# Editing a minibinder against an Htaa domain-containing protein

The target was an Htaa domain-containing protein from Microbacterium.

Target sequence: MTALRWGIKKSLHEYVRSAEGSIEVADGARLDGDEVIFPADDGVEGAFTGSVRFLAHGGMMDWRLAAPHLEDGGSIVTIGGRRGARVQFASVEAGEVSLTLDGAILLGNFYAPGTALDPLRVE

Starting minibinder: NEKEKEKKEKKKVIEKLAKLFAKNEDKLDKLIEKVKDDKELKKIAAIMDEAGHNEEGYRNAFGYYSLETLKKLLKVAEEVFGEQ

Every structure and outcome described here was predicted by a model, and none was measured.

## Mutant 1: Glu56→Phe

Glu56, in the binder's fourth helix, grazed the target's Met60. From what the model said, Glu56→Phe likely diminished binding, and the starting design remained the baseline. The mutant could not be placed reliably, so its contacts offered no explanation.

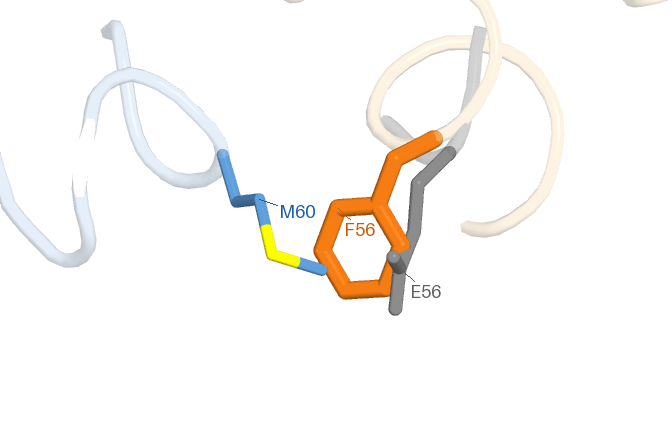
Glu56→Phe beside target Met60, with the old side chain gray, the new one orange and target residues blue. Dashes in these pictures mark polar contacts in a single prediction; the text counts only contacts that most of the models share.

## Mutant 2: Glu40→Lys, His53→Leu, Ala61→Val

Glu40, in helix 3, had no lasting target contact. The loop residue His53 brushed target Asp62, and Ala61, in helix 4, brushed target Ile105. Together the edits were predicted to be strongly favorable, and all were carried into the new baseline.

The binder shifted position. Val61 lay against target Ile105 and Asn109, Leu53 grazed target Ile105 and Gly108, and Lys40 made no steady contact. Binder Met48 also reached Ile105, while Ile32 and Ala46 left the target. Better nonpolar coverage of Ile105 may have helped, though no edit could be credited individually.

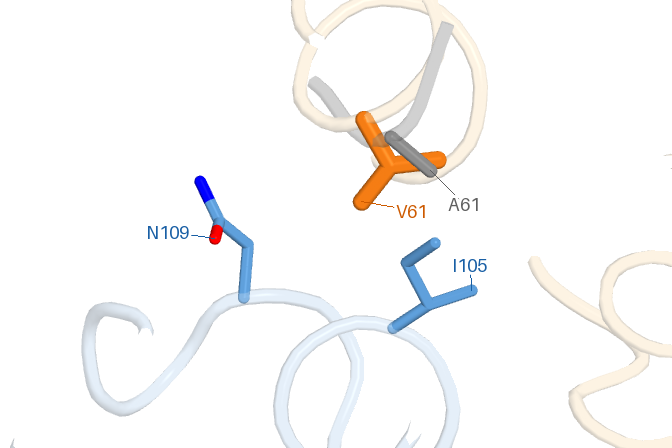
Ala61→Val near target Ile105 and Asn109, with the old binder laid onto the new pose.

## Mutant 3: Ile47→Asn

Ile47, in helix 3, rested against target Val87, Asp102 and Ile105. In the Ile47→Asn mutant, predicted recognition of the target was far poorer than in the baseline. Asn47 hydrogen-bonded to Asp102 but lost Val87 and Ile105. The polar bond apparently could not repay the lost hydrophobic contact.

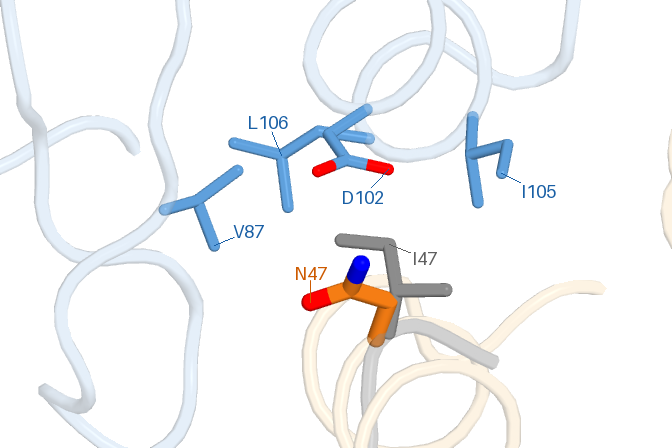
Ile47→Asn among target Val87, Asp102, Ile105 and Leu106.

## Mutant 4: Glu25→Leu, Glu50→Arg, Asn60→Ser

The loop residue Glu25 formed a salt bridge with target Arg82. Glu50, in helix 3, hydrogen-bonded to the target backbone from Gly81 to Ala85, and Asn60, in helix 4, grazed target Asn109. According to the model, these edits likely weakened binding greatly.

Leu25 lost contact, Ser60 hydrogen-bonded to Asn109, and Arg50 bonded to the backbone of target Gly80 and Ala85 only. Arginine donates hydrogen bonds where glutamate accepts them, so it plausibly suited this loop poorly, although the other edits may have contributed.

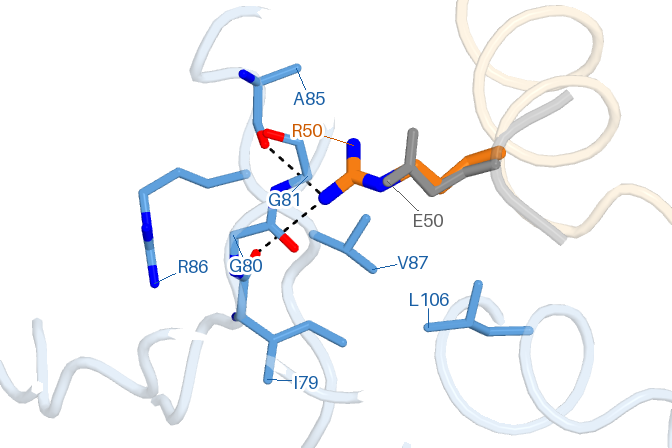
Glu50→Arg near target Gly80, Gly81, Ala85 and Val87.

## Mutant 5: Leu53→His, Val61→Ala

Leu53 lightly touched target Ile105 and Gly108, while Val61 sat against target Ile105 and Asn109. Restoring the original residues was computed to be strongly unfavorable.

His53 bonded to the backbone of Ile105, but Ala61 no longer reached Asn109, and binder Glu25 and Asp49 lost their salt bridges to target Arg82. Since Lys40 was still present, the earlier gain probably depended on Leu53, Val61 or both.

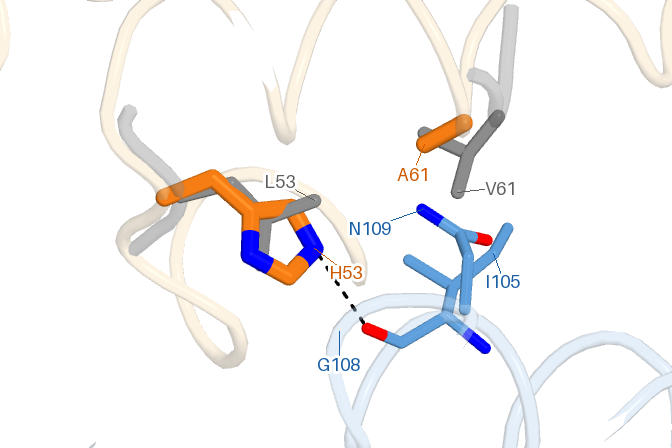
Leu53→His and Val61→Ala near target Ile105, Gly108 and Asn109.

## Mutant 6: Ile47→Asp, Asp49→Trp, Gly52→Tyr

Ile47 contacted target Val87, Asp102 and Ile105. Asp49, also in helix 3, formed salt bridges with target Arg82 and Arg83, and the loop residue Gly52 skimmed Arg82. Modelled recognition by this mutant fell far below that of the baseline.

No dependable pose emerged. Placing an acid beside Asp102, removing the arginines' charged partner and crowding the loop were all possible causes.

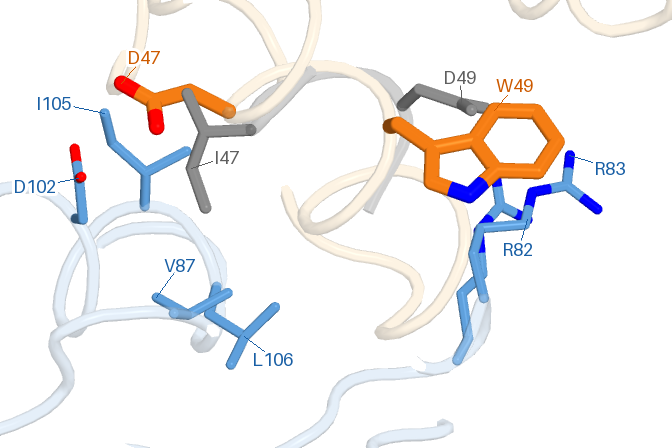
Ile47→Asp and Asp49→Trp laid onto the earlier pose, near target Arg82, Arg83, Val87 and Asp102.

## Mutant 7: Glu50→His

Besides bonding to the target's Gly81–Ala85 backbone, Glu50 touched target Leu106. From what the model said, Glu50→His likely diminished binding severely, and the binder's placement became uncertain. A largely neutral ring probably could not replace a carboxylate, which can accept hydrogen bonds from several backbone NH groups at once.

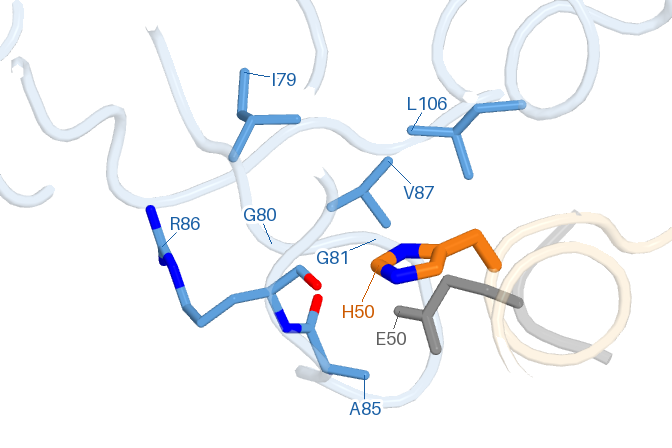
Glu50→His laid onto the earlier pose, near target Gly81, Ala85, Val87 and Leu106.

## Mutant 8: Glu50→His, Tyr64→Phe

Glu50 held the same target loop. Tyr64, in helix 4, lay against target Leu101, Asn109 and Pro113 and hydrogen-bonded to Asn109. The pair of edits was predicted to be highly unfavorable, again without a trustworthy pose. His50 alone had done likewise, so this mutant revealed little about Phe64.

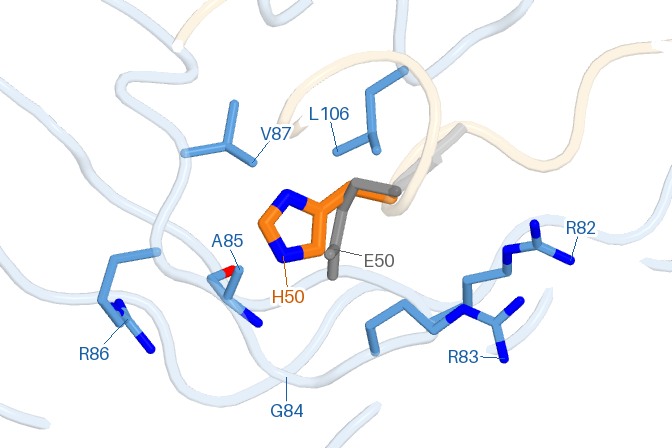
Glu50→His laid onto the earlier pose, beside target Arg82 through Val87 and Leu106.

## Mutant 9: Tyr64→Phe

This edit removed only the hydroxyl from Tyr64, the binder's neighbor of target Leu101, Asn109 and Pro113. Predicted recognition improved over the baseline, and Phe64 was carried forward.

The ring lost its hydrogen bond, kept its neighbors and added target Ile105. Binder Asn60 gained a backbone hydrogen bond with Asn109 and Val61 reached target Gly108, although Lys43 lost its salt bridge to target Asp102. A wholly nonpolar ring seemingly settled better on this mostly hydrophobic patch.

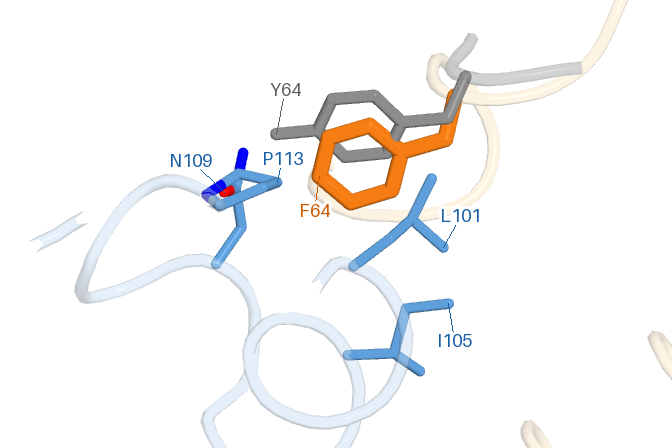
Tyr64→Phe among target Leu101, Ile105, Asn109 and Pro113.

## Mutant 10: Glu50→Leu

Glu50 still combined hydrogen bonds to the target's Gly81–Ala85 loop with contact to target Leu106. The model indicated that Glu50→Leu likely reduced binding sharply.

The pose moved, and Leu50 nestled against target Ile79, Gly80, Gly81, Val87 and Leu106 without any hydrogen bonds. Binder Met48 left target Ile105. Hydrophobic contact was apparently no substitute for satisfying the loop's backbone.

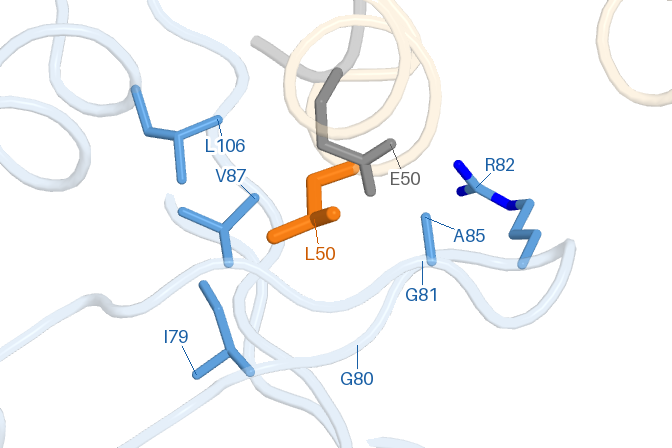
Glu50→Leu near target Ile79, Gly80, Gly81, Val87 and Leu106.

## Mutant 11: Ala51→Met, Asn60→Lys

Ala51, in helix 3, sat against target Ile105 and Leu106, and binder Asn60 had a backbone hydrogen bond with target Asn109. These edits were computed to be very unfavorable, and the model found no convincing placement. Methionine may have been too large for alanine's space, but Lys60 could not be excluded as a cause.

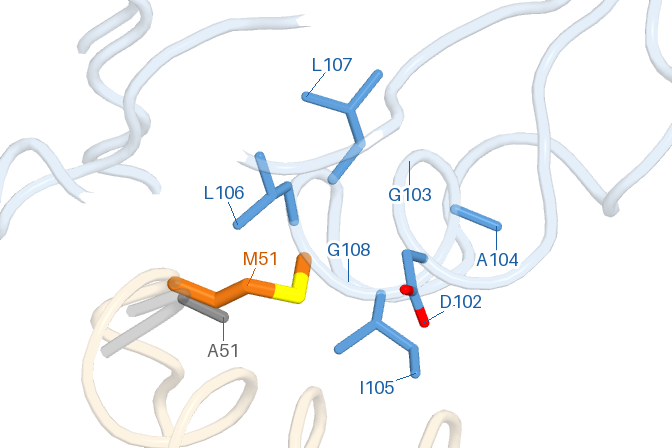
Ala51→Met laid onto the earlier pose, beside target Asp102 through Gly108.

## Mutant 12: Leu28→Asp, Ile47→Asn, Val61→Leu

Leu28, in helix 2, brushed target Arg82. Ile47 touched target Val87, Asp102, Ile105 and Leu106, and Val61 touched target Ile105, Gly108 and Asn109. Expected recognition was much poorer than in the baseline, with no reliable pose. Asn47 had already been costly alone, so the other edits could not be judged.

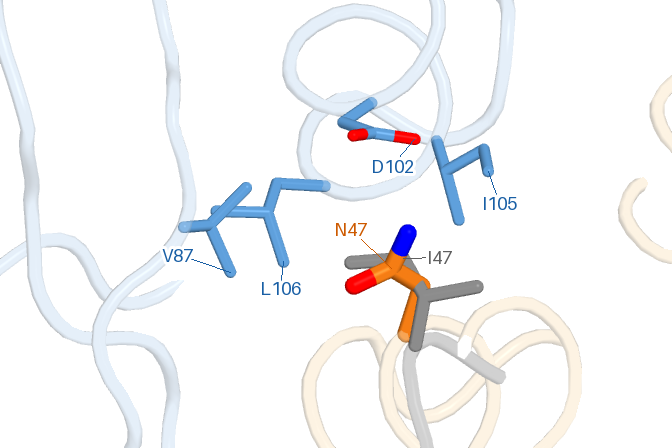
Ile47→Asn with target Val87, Asp102, Ile105 and Leu106.

## Mutant 13: Glu25→Gln, Glu56→Phe

Glu25 was salt-bridged to target Arg82, whereas Glu56 had no persistent target contact. From what the model said, the two edits likely enhanced binding, and both entered the baseline.

Gln25 traded the salt bridge for a hydrogen bond to Arg82 and backbone hydrogen bonds with target Arg82 and Arg83. Binder Glu50 added contact with target Val87. Phe56 made no steady contact and had been unfavorable alone in the starting design. That suggested Gln25 as the source of the gain, but it was never tested separately.

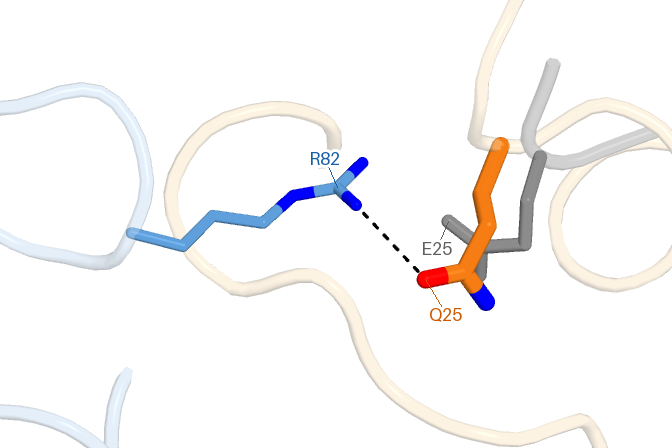
Glu25→Gln beside target Arg82.

## Mutant 14: Tyr65→Asp

Tyr65, in the loop after helix 4, leaned on target Ile105. The edit was predicted to be unfavorable. Asp65 lost that contact, and binder Gln25 lost its backbone bond with target Arg83. A short, charged side chain presumably could not cover Ile105 as the ring had.

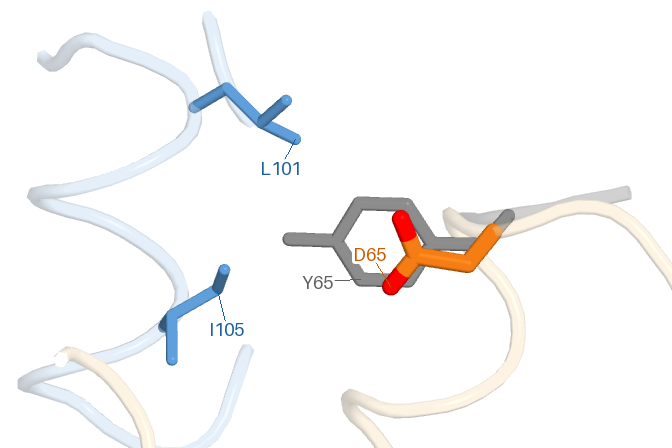
Tyr65→Asp near target Leu101 and Ile105.

## Mutant 15: Ile47→Leu, Val61→Arg

Ile47 spanned target Val87, Asp102, Ile105 and Leu106, while Val61 covered target Ile105, Gly108 and Asn109. In this mutant, predicted recognition was far poorer than in the baseline, and the pose was unresolved. A long, charged arginine may have fitted badly in valine's place, though leucine's different branching could also have mattered.

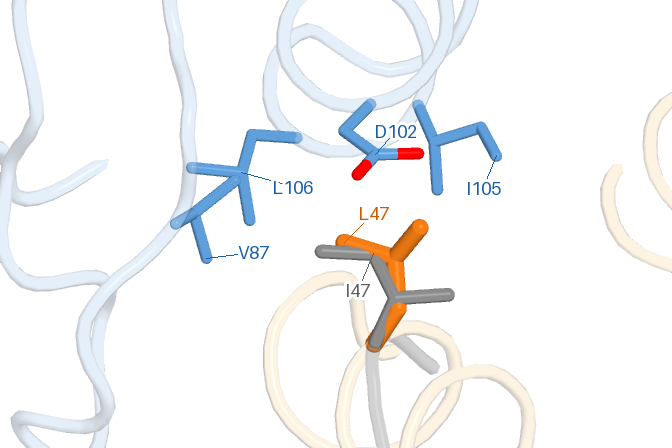
Ile47→Leu with target Val87, Asp102, Ile105 and Leu106.

## Mutant 16: Ile47→Val, Glu50→Asp

Ile47 and Glu50 both touched target Val87 and Leu106, and Glu50 also bonded to the target loop. Each edit removed one carbon. According to the model, the pair likely diminished binding, so the baseline stood.

Asp50 kept the backbone hydrogen bonds and Val47 kept target Asp102 and Ile105, but neither reached Val87 or Leu106. The chemistry was preserved, so lost reach was the probable cost.

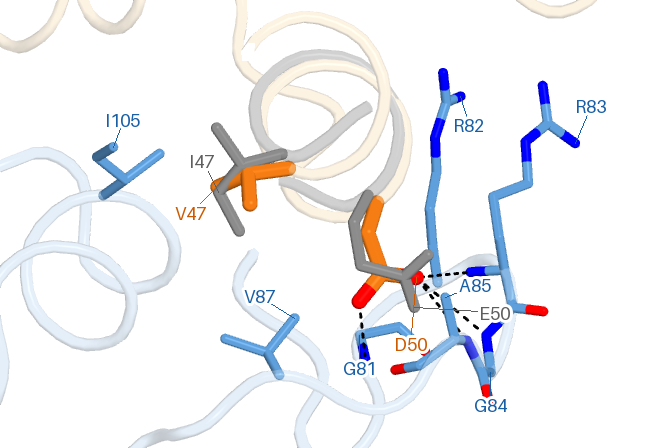
Glu50→Asp and Ile47→Val near target Gly81–Ala85, Val87 and Ile105.

## The final design and what the target wants

Mutant 13 was the best design overall, with a confidently modelled interface and predicted binding far better than at the start. It carried Glu25→Gln, Glu40→Lys, His53→Leu, Glu56→Phe, Ala61→Val and Tyr64→Phe.

Final sequence: NEKEKEKKEKKKVIEKLAKLFAKNQDKLDKLIEKVKDDKKLKKIAAIMDEAGLNEFGYRNVFGFYSLETLKKLLKVAEEVFGEQ

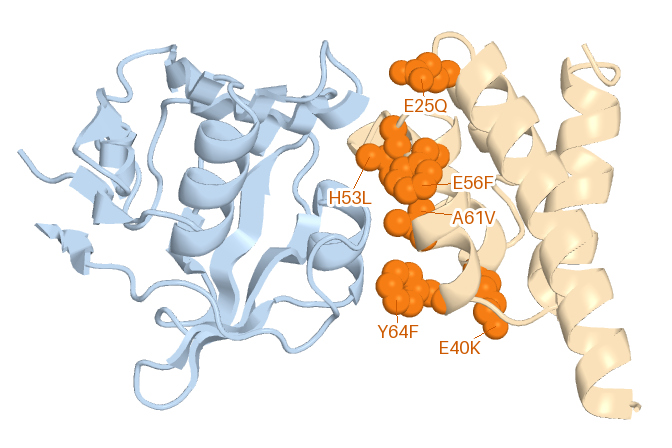
The whole final complex, with the target pale blue, the binder pale orange and side chains that differ from the start as orange spheres.

At the target's Gly81–Ala85 loop, the predictions favored a carboxylate at binder position 50, ideally glutamate, which also reached target Val87 and Leu106. Beside it, binder Asp49 paired with target Arg82 and Arg83, and Gln25 supplied further hydrogen bonds.

Around the target's Leu101–Leu106 helix, they favored closely fitting nonpolar side chains on the binder: Ile47, Val61 and Phe64, supported by Met48, a small Ala51, Leu53 and the ring of Tyr65.

They argued against histidine or leucine at binder position 50, asparagine at 47 and aspartate at 65. Less certainly, because these edits came in groups, they also disfavored arginine at 50, larger residues at 51 or 61, and shortening 47 and 50 together.